# Mutating a helical minibinder against thioredoxin

The surface of thioredoxin covered by this binder spans helices, strands and the loops beside them. Aromatic and aliphatic side chains form a hydrophobic patch, bordered by polar and charged groups.

Target sequence: MAVVELNKESFQKTVTGSDFVIVDFWAPWCGPCRSFAPTYEKVSDDHPNIIFAKVNTEEEREIAQYFQIRSIPTLMIFRENVIIFNQPGALPEGSFRELVQKAGELDMVEVHKQIKEENNST

Starting binder, 68 residues: SIEELISEAENLLRKAKRAIERMEDPEEERKIYEFMKKVYEEAKEEDSEEAFIFLLMTARVRFNEYFQ

The two are predicted to dock like this:
């Protein structure tokens, strides 16, 4: 699947409207971001059921500010309206494939249960 | 339901406000709180589950980072 470029008009709808979205926060001046992009696209081709997106932080400064993106590249994974991964750094292909697999295997019923229990405290 | 989403968002805002009141120097935290509050008001105006889901998804991350 082609990597989807998001902007402020499409970001909210995309991450709330799908059960599995990965976002690569990047910038054109970022060497490591450019080195990771081929890997990101290659892995996306093997996962047609997952939305692989990217956000150019130079063009989408409001999104970057909202998520407090302080280092690029940063990967963020959205599962069933929960952010389950938010960390800076590019990953080697094998590590990124493993991350994607583990994100898909996460027990989201348990995740949602824990969130509800947190909301009931205090 | 949208009622549950609103209740969750209000609870997070209340917890954030309480945490700020206990802080010695909460200048940055107050700015984050005001931004979250603005997003909440916009979501209420739209009366949209999508907008509240987005708010909760993002506010929870920022709340955990700053307020525990």
């Amino acid at each position: 699947m082609a990597v989807v470029e998001l902007n402020k008009e499409s970001f909210q709808k995309t991450v709330t409207g799908s059960d599995f979205v990965i976002v690569d926060f990047w910038a054109p001046w970022c060497g490591p971001c450019r080195s990771f992009a081929p890997t990101y696209e290659k892995v996306s081709d093997d996962h047609p059921n997952i939305i692989f997106a990217k956000v150019n932080t130079e063009e989408e400064r409001e999104i970057a500010q909202y998520f407090q993106i302080r280092s690029i590249p940063t990967l963020m994974i959205f599962r069933e309206n929960v952010i389950i991964f938010n960390q800076p750094g590019a990953l080697p292909e094998g590590s990124f494939r493993e991350l994607v697999q583990k994100a898909g295997e996460l027990d989201m019923v348990e995740v949602h249960k824990q969130i509800k229990e947190e909301n009931n405290s205090t | 339901s949208i009622e549950e989403l609103i209740s969750e968002a209000e609870n997070l805002l209340r917890k954030a406000k309480r945490a700020i009141e206990r802080m010695e120097d909460p200048e940055e935290e107050r700015k984050i709180y005001e931004f979250m509050k603005k997003v909440y008001e916009e979501a209420k105006e739209e009366d949209s589950e999508e907008a509240f889901i987005f708010l909760l998804m993002t506010a929870r991350v920022r709340f955990n980072e700053y307020f525990q």

Helix 3 of the binder supplies most of the starting interface. Its Phe54 lies against target Phe11, Gln12, Val15, Thr16, Tyr66 and Phe67, while its Met57 reaches target Val15, Phe78, Asn81, Val82 and Ile83. Both chains have a Tyr66, so the chain label matters.

All structures and binding outcomes here are computed, not measured. Each variant is compared with its parent, the best design up to that point, and all mutations are in the binder.

## E8K, R14E and F54Y

What happens when two charges on helix 1 are reversed and binder Phe54 gains a hydroxyl?

Prediction: The variant is predicted to bind worse, and the parent stays. No reliable complex emerges. In the parent, binder Glu8 hydrogen-bonds to target Asn119, binder Arg14 has no lasting contact, and binder Phe54 sits in the hydrophobic patch. Burying a hydroxyl there may be costly, but its effect cannot be separated from the charge reversals.

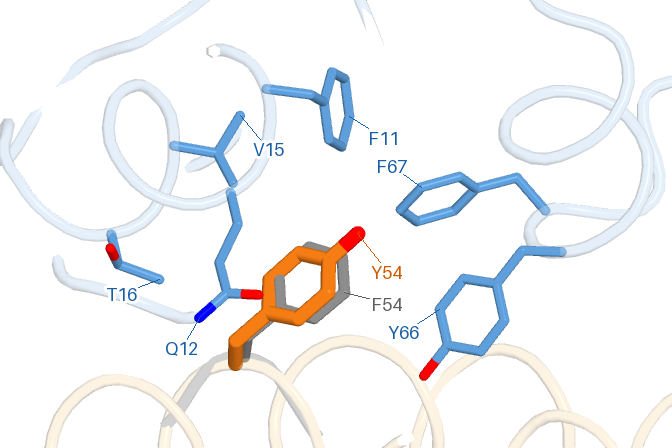
F54Y is shown with the old side chain in gray, the new one in orange, and target Phe11, Gln12, Val15, Thr16, Tyr66 and Phe67 in blue. Only one of the repeated predictions is pictured each time, with dashes for its possible hydrogen bonds; the description keeps to bonds found in a majority of the models.

## E50Q, F54E and M57T

How does helix 3 respond when its acid moves from position 50 to 54 and Met57 becomes threonine?

Prediction: The combination is computed to be unfavorable and is dropped. Its placement on the target is uncertain. In the parent, binder Glu50 hydrogen-bonds to target Gln12 and rests against Lys13 and Thr16. Glutamine could still make such a bond, so likelier costs are the carboxylate facing nonpolar groups and the shorter reach of threonine.

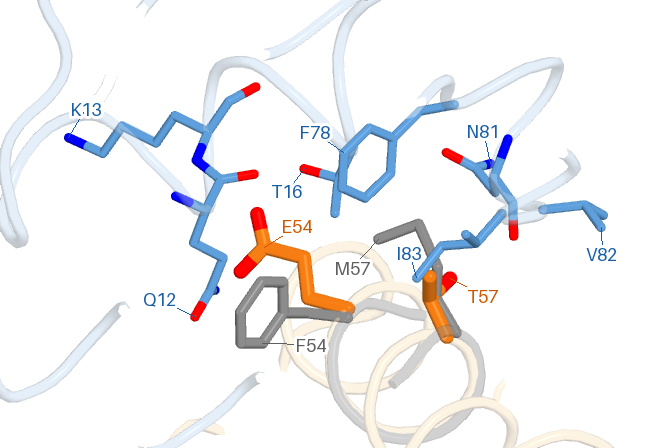
F54E and M57T are overlaid on the parent's pose, with target Gln12, Lys13, Thr16, Phe78, Asn81, Val82 and Ile83.

## F35I

Does it matter if binder Phe35, on helix 2, trades its ring for a branched aliphatic group?

Prediction: Predicted binding is essentially unchanged, so the parent is kept. Isoleucine leans on target Tyr66 as phenylalanine does, suggesting that this contact does not require an aromatic partner.

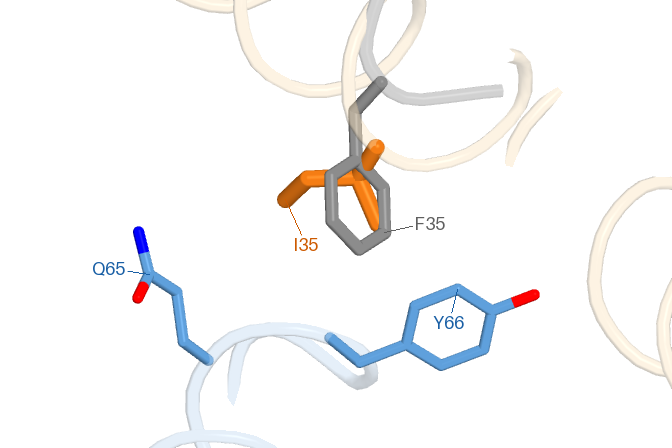
F35I is shown beside target Gln65 and Tyr66.

## F54I, M57E and R60M

What follows from placing isoleucine, glutamate and methionine at these helix 3 positions?

Prediction: Predicted binding is reduced, and none of the mutations is retained. The variant has no dependable bound arrangement. Isoleucine probably fills less space than the binder's Phe54 ring, and glutamate brings charge to where binder Met57 meets target Val15 and Phe78. Binder Arg60, which contacts target Ile115, changes too, so the cause remains open.

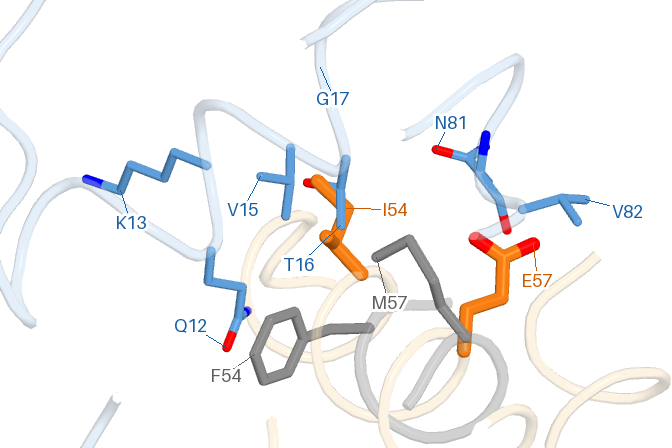
F54I and M57E are overlaid on the parent's pose, with target Gln12, Lys13, Val15, Thr16, Gly17, Asn81 and Val82.

## R62L

What does leucine do in place of binder Arg62 on helix 3?

Prediction: This variant is predicted to bind worse, and arginine stays. In the parent, it hydrogen-bonds to the backbone of target Tyr66 and lies against target Gln68. Leucine's side chain cannot make that bond, which may matter in this parent, but the modelled complex is too uncertain to confirm the explanation.

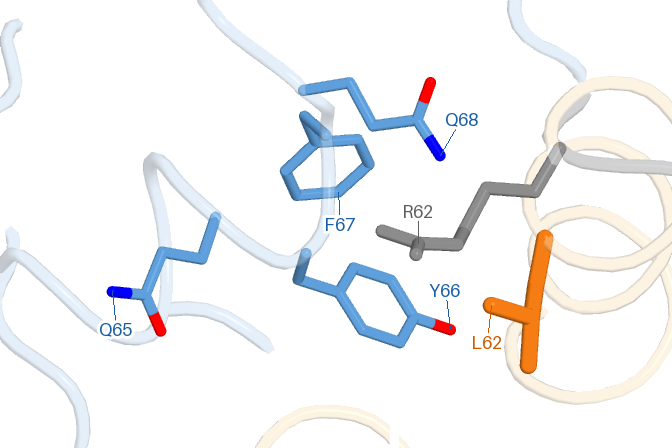
R62L is shown with target Gln65, Tyr66, Phe67 and Gln68.

## Y66F

What is the effect of removing the hydroxyl from the binder's Tyr66, near the end of helix 3?

Prediction: The mutation is computed to be about neutral and is not adopted. Hydrogen bonds to target Gln68 and Arg70 disappear, and the ring only grazes Gln68. Binder Glu8 also loses its bond to target Asn119. These bonds may be worth little because water can replace them.

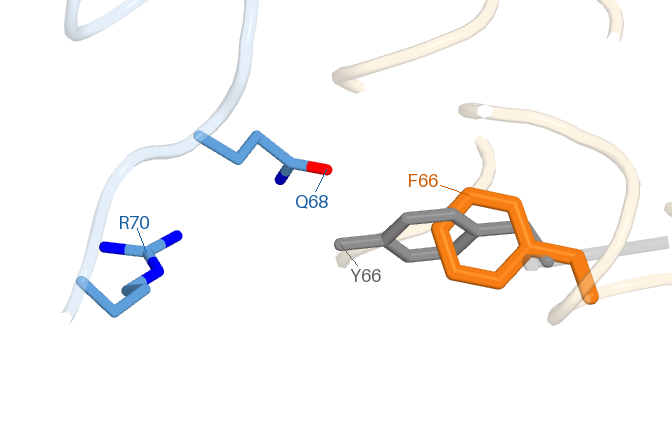
Binder Y66F is shown with target Gln68 and Arg70.

## F35Q

How does a polar amide compare with phenylalanine at binder position 35?

Prediction: Predicted binding stays about level, and the parent remains. Glutamine gives up the packing against target Tyr66 and only brushes Gln65 and Gln68. Elsewhere, binder Asn11 gains a hydrogen bond to target Asn119, while binder Glu50 loses its bond to target Gln12. Position 35 appears tolerant of quite different chemistry.

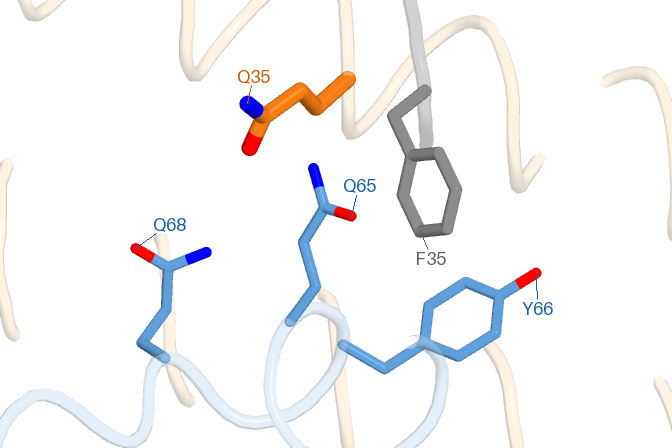
F35Q is shown with target Gln65, Tyr66 and Gln68.

## F35L, D47N and N64R

What results from combining leucine on helix 2, asparagine in a loop and arginine on helix 3?

Prediction: The variant is predicted to bind better and becomes the parent. Binder Leu35 keeps the contact with target Tyr66, while positions 47 and 64 have no persistent partner before or after. Binder Glu8 loses its bond to target Asn119, and binder Tyr66 loses its bond and packing with target Gln68. These contacts do not explain the gain. The more positive net charge might contribute, but no single mutation can be credited.

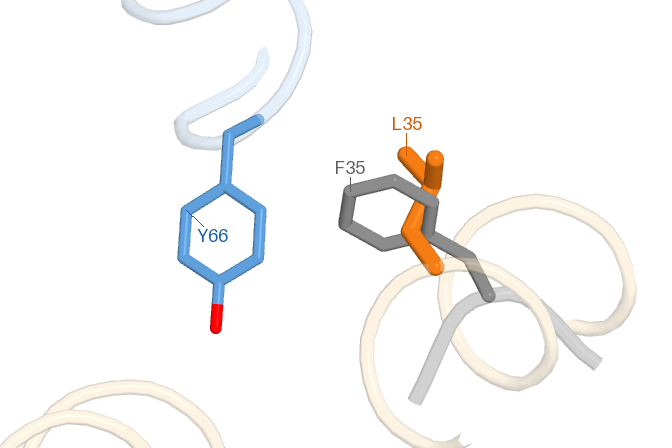
F35L is shown against target Tyr66.

## E8R, E50D and F54W

How does the binder fare with arginine at 8, a shorter acid at 50 and a larger ring at 54?

Prediction: Predicted binding is sharply reduced, and the variant is discarded. It cannot be placed reliably on the target. Binder Glu8 only skims target Asn119 in the parent, whereas binder Glu50 and Phe54 are closely engaged. Tryptophan may overfill the hydrophobic patch, and aspartate may fall short of target Gln12, though neither is tested alone.

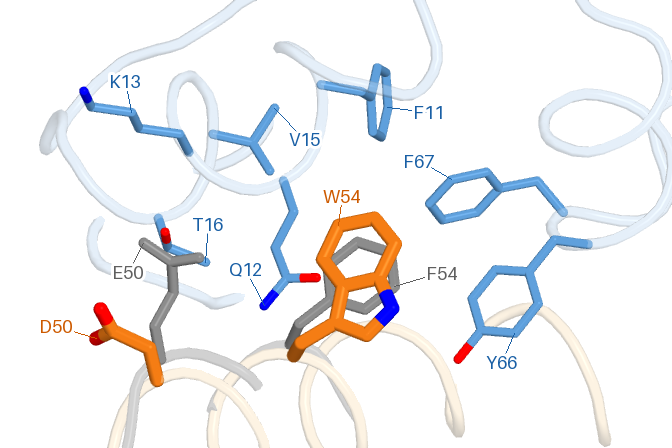
F54W and E50D are shown with target Phe11, Gln12, Lys13, Val15, Thr16, Tyr66 and Phe67.

## K17E

Does reversing the charge of binder Lys17, on helix 1, make a difference?

Prediction: Computed binding hardly moves, so lysine is kept. Neither side chain makes a sustained contact with the target, which probably accounts for the indifference.

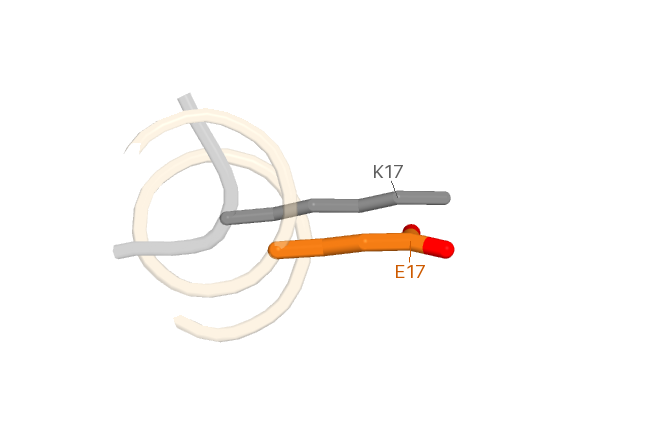
K17E is shown, with no target residue near enough to draw.

## R62E

What about a charge reversal at binder Arg62?

Prediction: The variant is predicted to bind about as well as the parent, which stays. Arginine now hydrogen-bonds to target Gln68, whereas glutamate scarcely reaches it. In this parent, neither that bond nor the positive charge seems to contribute much.

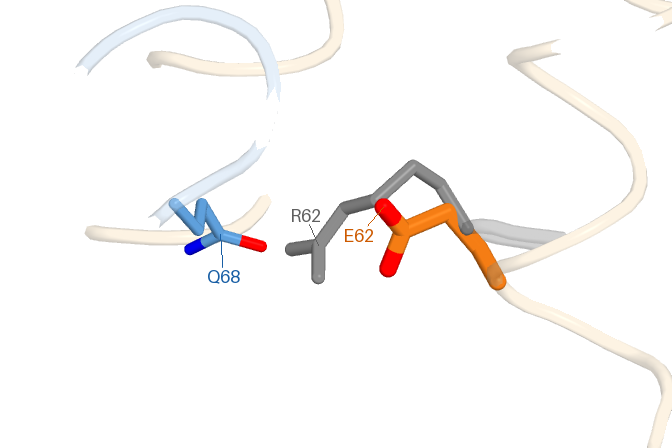
R62E is shown near target Gln68.

## I53S

What happens when binder Ile53, on helix 3, becomes a small, polar serine?

Prediction: The mutation is computed to be unfavorable, and isoleucine remains. It rests on target Thr16 and Asn81, while the serine variant yields no trustworthy complex. Even polar residues offer carbon surfaces for packing, and serine is probably too small to cover them.

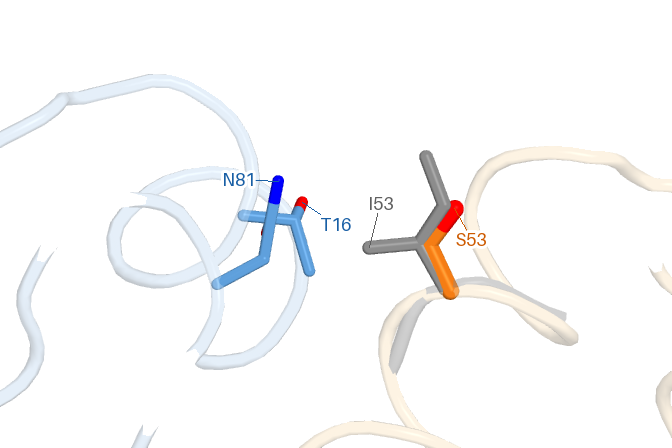
I53S is shown with target Thr16 and Asn81.

## R62L alongside Leu35, Asn47 and Arg64

How does R62L behave in the parent that carries F35L, D47N and N64R?

Prediction: Predicted binding is greatly improved, making this the new parent. Binder position 62 exchanges a hydrogen bond to target Gln68 for packing against target Tyr66, although binder Phe54 loses contact with target Phe67. Covering the tyrosine ring with a nonpolar group plausibly supplies the gain.

The same mutation is computed to be unfavorable in the starting design, so its effect depends on the accompanying mutations. One possible reason is that arginine bonds to the target backbone there, and here has no such bond to lose.

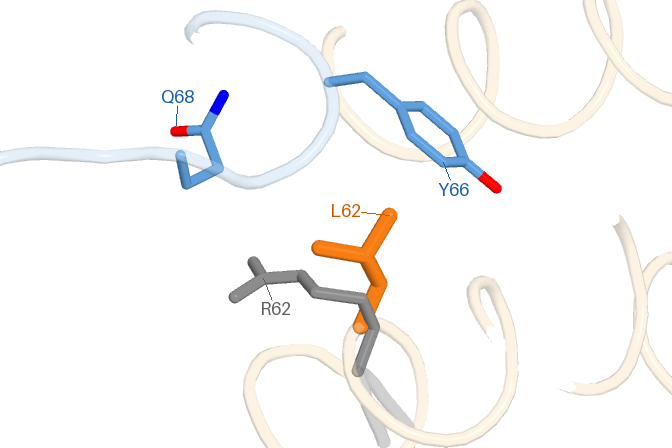
R62L is shown with target Tyr66 and Gln68.

## V61H

What does histidine do in place of binder Val61 on helix 3?

Prediction: The mutation is computed to be favorable and is carried forward. Histidine preserves valine's contact with target Ile83 and extends to Asn86 on the target's strand, both touching it and hydrogen-bonding to it. Binder Glu42 also gains a salt bridge with target Lys8, while binder Met57 loses contact with target Ile83. A ring with polar nitrogens seems suited to this boundary between nonpolar and polar surface.

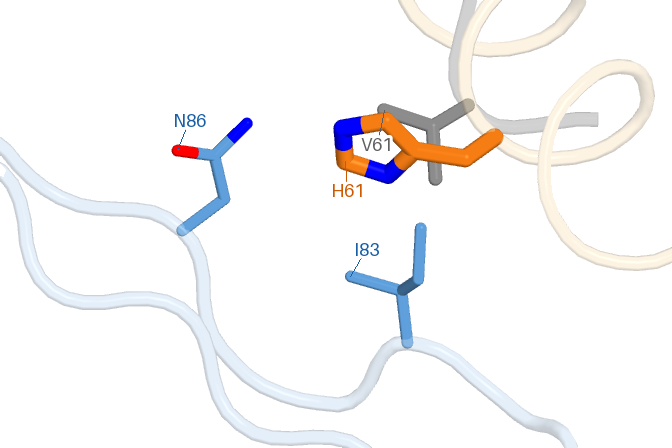
V61H is shown with target Ile83 and Asn86.

## T58I

How does isoleucine compare with binder Thr58, in the middle of helix 3?

Prediction: Predicted binding is about the same, and threonine stays. Both residues contact target Tyr66 and Phe67, but isoleucine lacks the hydrogen bond to Tyr66. Binder Glu42 bonds to that tyrosine instead, leaving target Lys8 and approaching the like-charged target Glu62. Binder His61 loses its bond to target Asn86, binder Leu62 leaves target Tyr66, and binder Glu8 settles against target Asn119. Added nonpolar burial and the replacement bond may offset the losses.

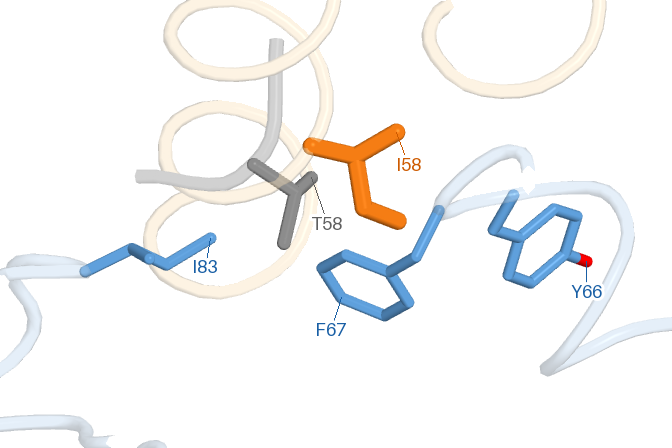
T58I is shown with target Tyr66, Phe67 and Ile83.

## L62W

What follows from enlarging binder Leu62 to tryptophan?

Prediction: The variant is predicted to bind far worse, so leucine is retained. Tryptophan still meets target Tyr66, but binder Leu35 loses target Gln65 and Tyr66, and binder Lys38 loses its salt bridge with target Glu62. Binder Glu8, Phe54 and Met57 regain contact with target Asn119, Phe67 and Ile83, respectively, without making up the difference. The bulky indole may wedge helix 2 away from the target.

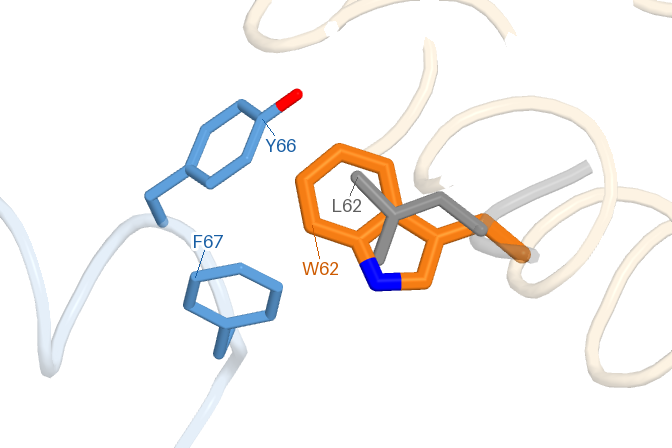
L62W is shown with target Tyr66 and Phe67.

## The resulting design

The best design overall is: SIEELISEAENLLRKAKRAIERMEDPEEERKIYELMKKVYEEAKEENSEEAFIFLLMTARHLFREYFQ

It carries F35L, D47N, V61H, R62L and N64R and is predicted to bind far better than the start, with a confidently modelled interface. In this complex, binder Arg64 forms a salt bridge with target Glu118, a contact not seen when the mutation first enters.

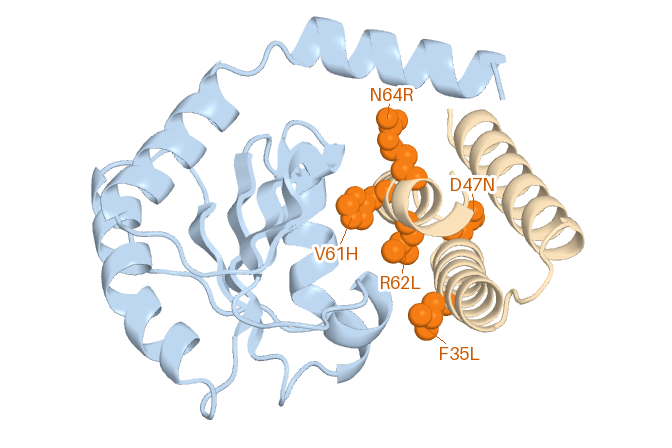
The whole final complex is shown with the target in pale blue, the binder in pale orange, and side chains that differ from the start as orange spheres.

## What this target wants from a binder

The predictions favor a helix that presents Ile53, Phe54 and Met57 to the target surface around Val15, Thr16 and Phe78. Serine at binder position 53 reduces predicted binding on its own. Every variant that alters 54 or 57 does too, though always with other mutations present, so avoiding charge or size changes there is a more tentative lesson.

Further along that helix, the predictions favor histidine at 61, reaching target Ile83 and Asn86, and accept threonine or isoleucine at 58. At 62 they favor a medium-sized hydrophobic residue, leucine, against target Tyr66, but only in the background carrying F35L, D47N and N64R. The bulk of tryptophan is best avoided there.

Binder positions 17 and 35 appear permissive, and the hydrogen bonds of binder Tyr66 seem dispensable. Overall, the predictions favor preserving well-fitted nonpolar packing on helix 3 and judging each polar contact in the context of its neighbors.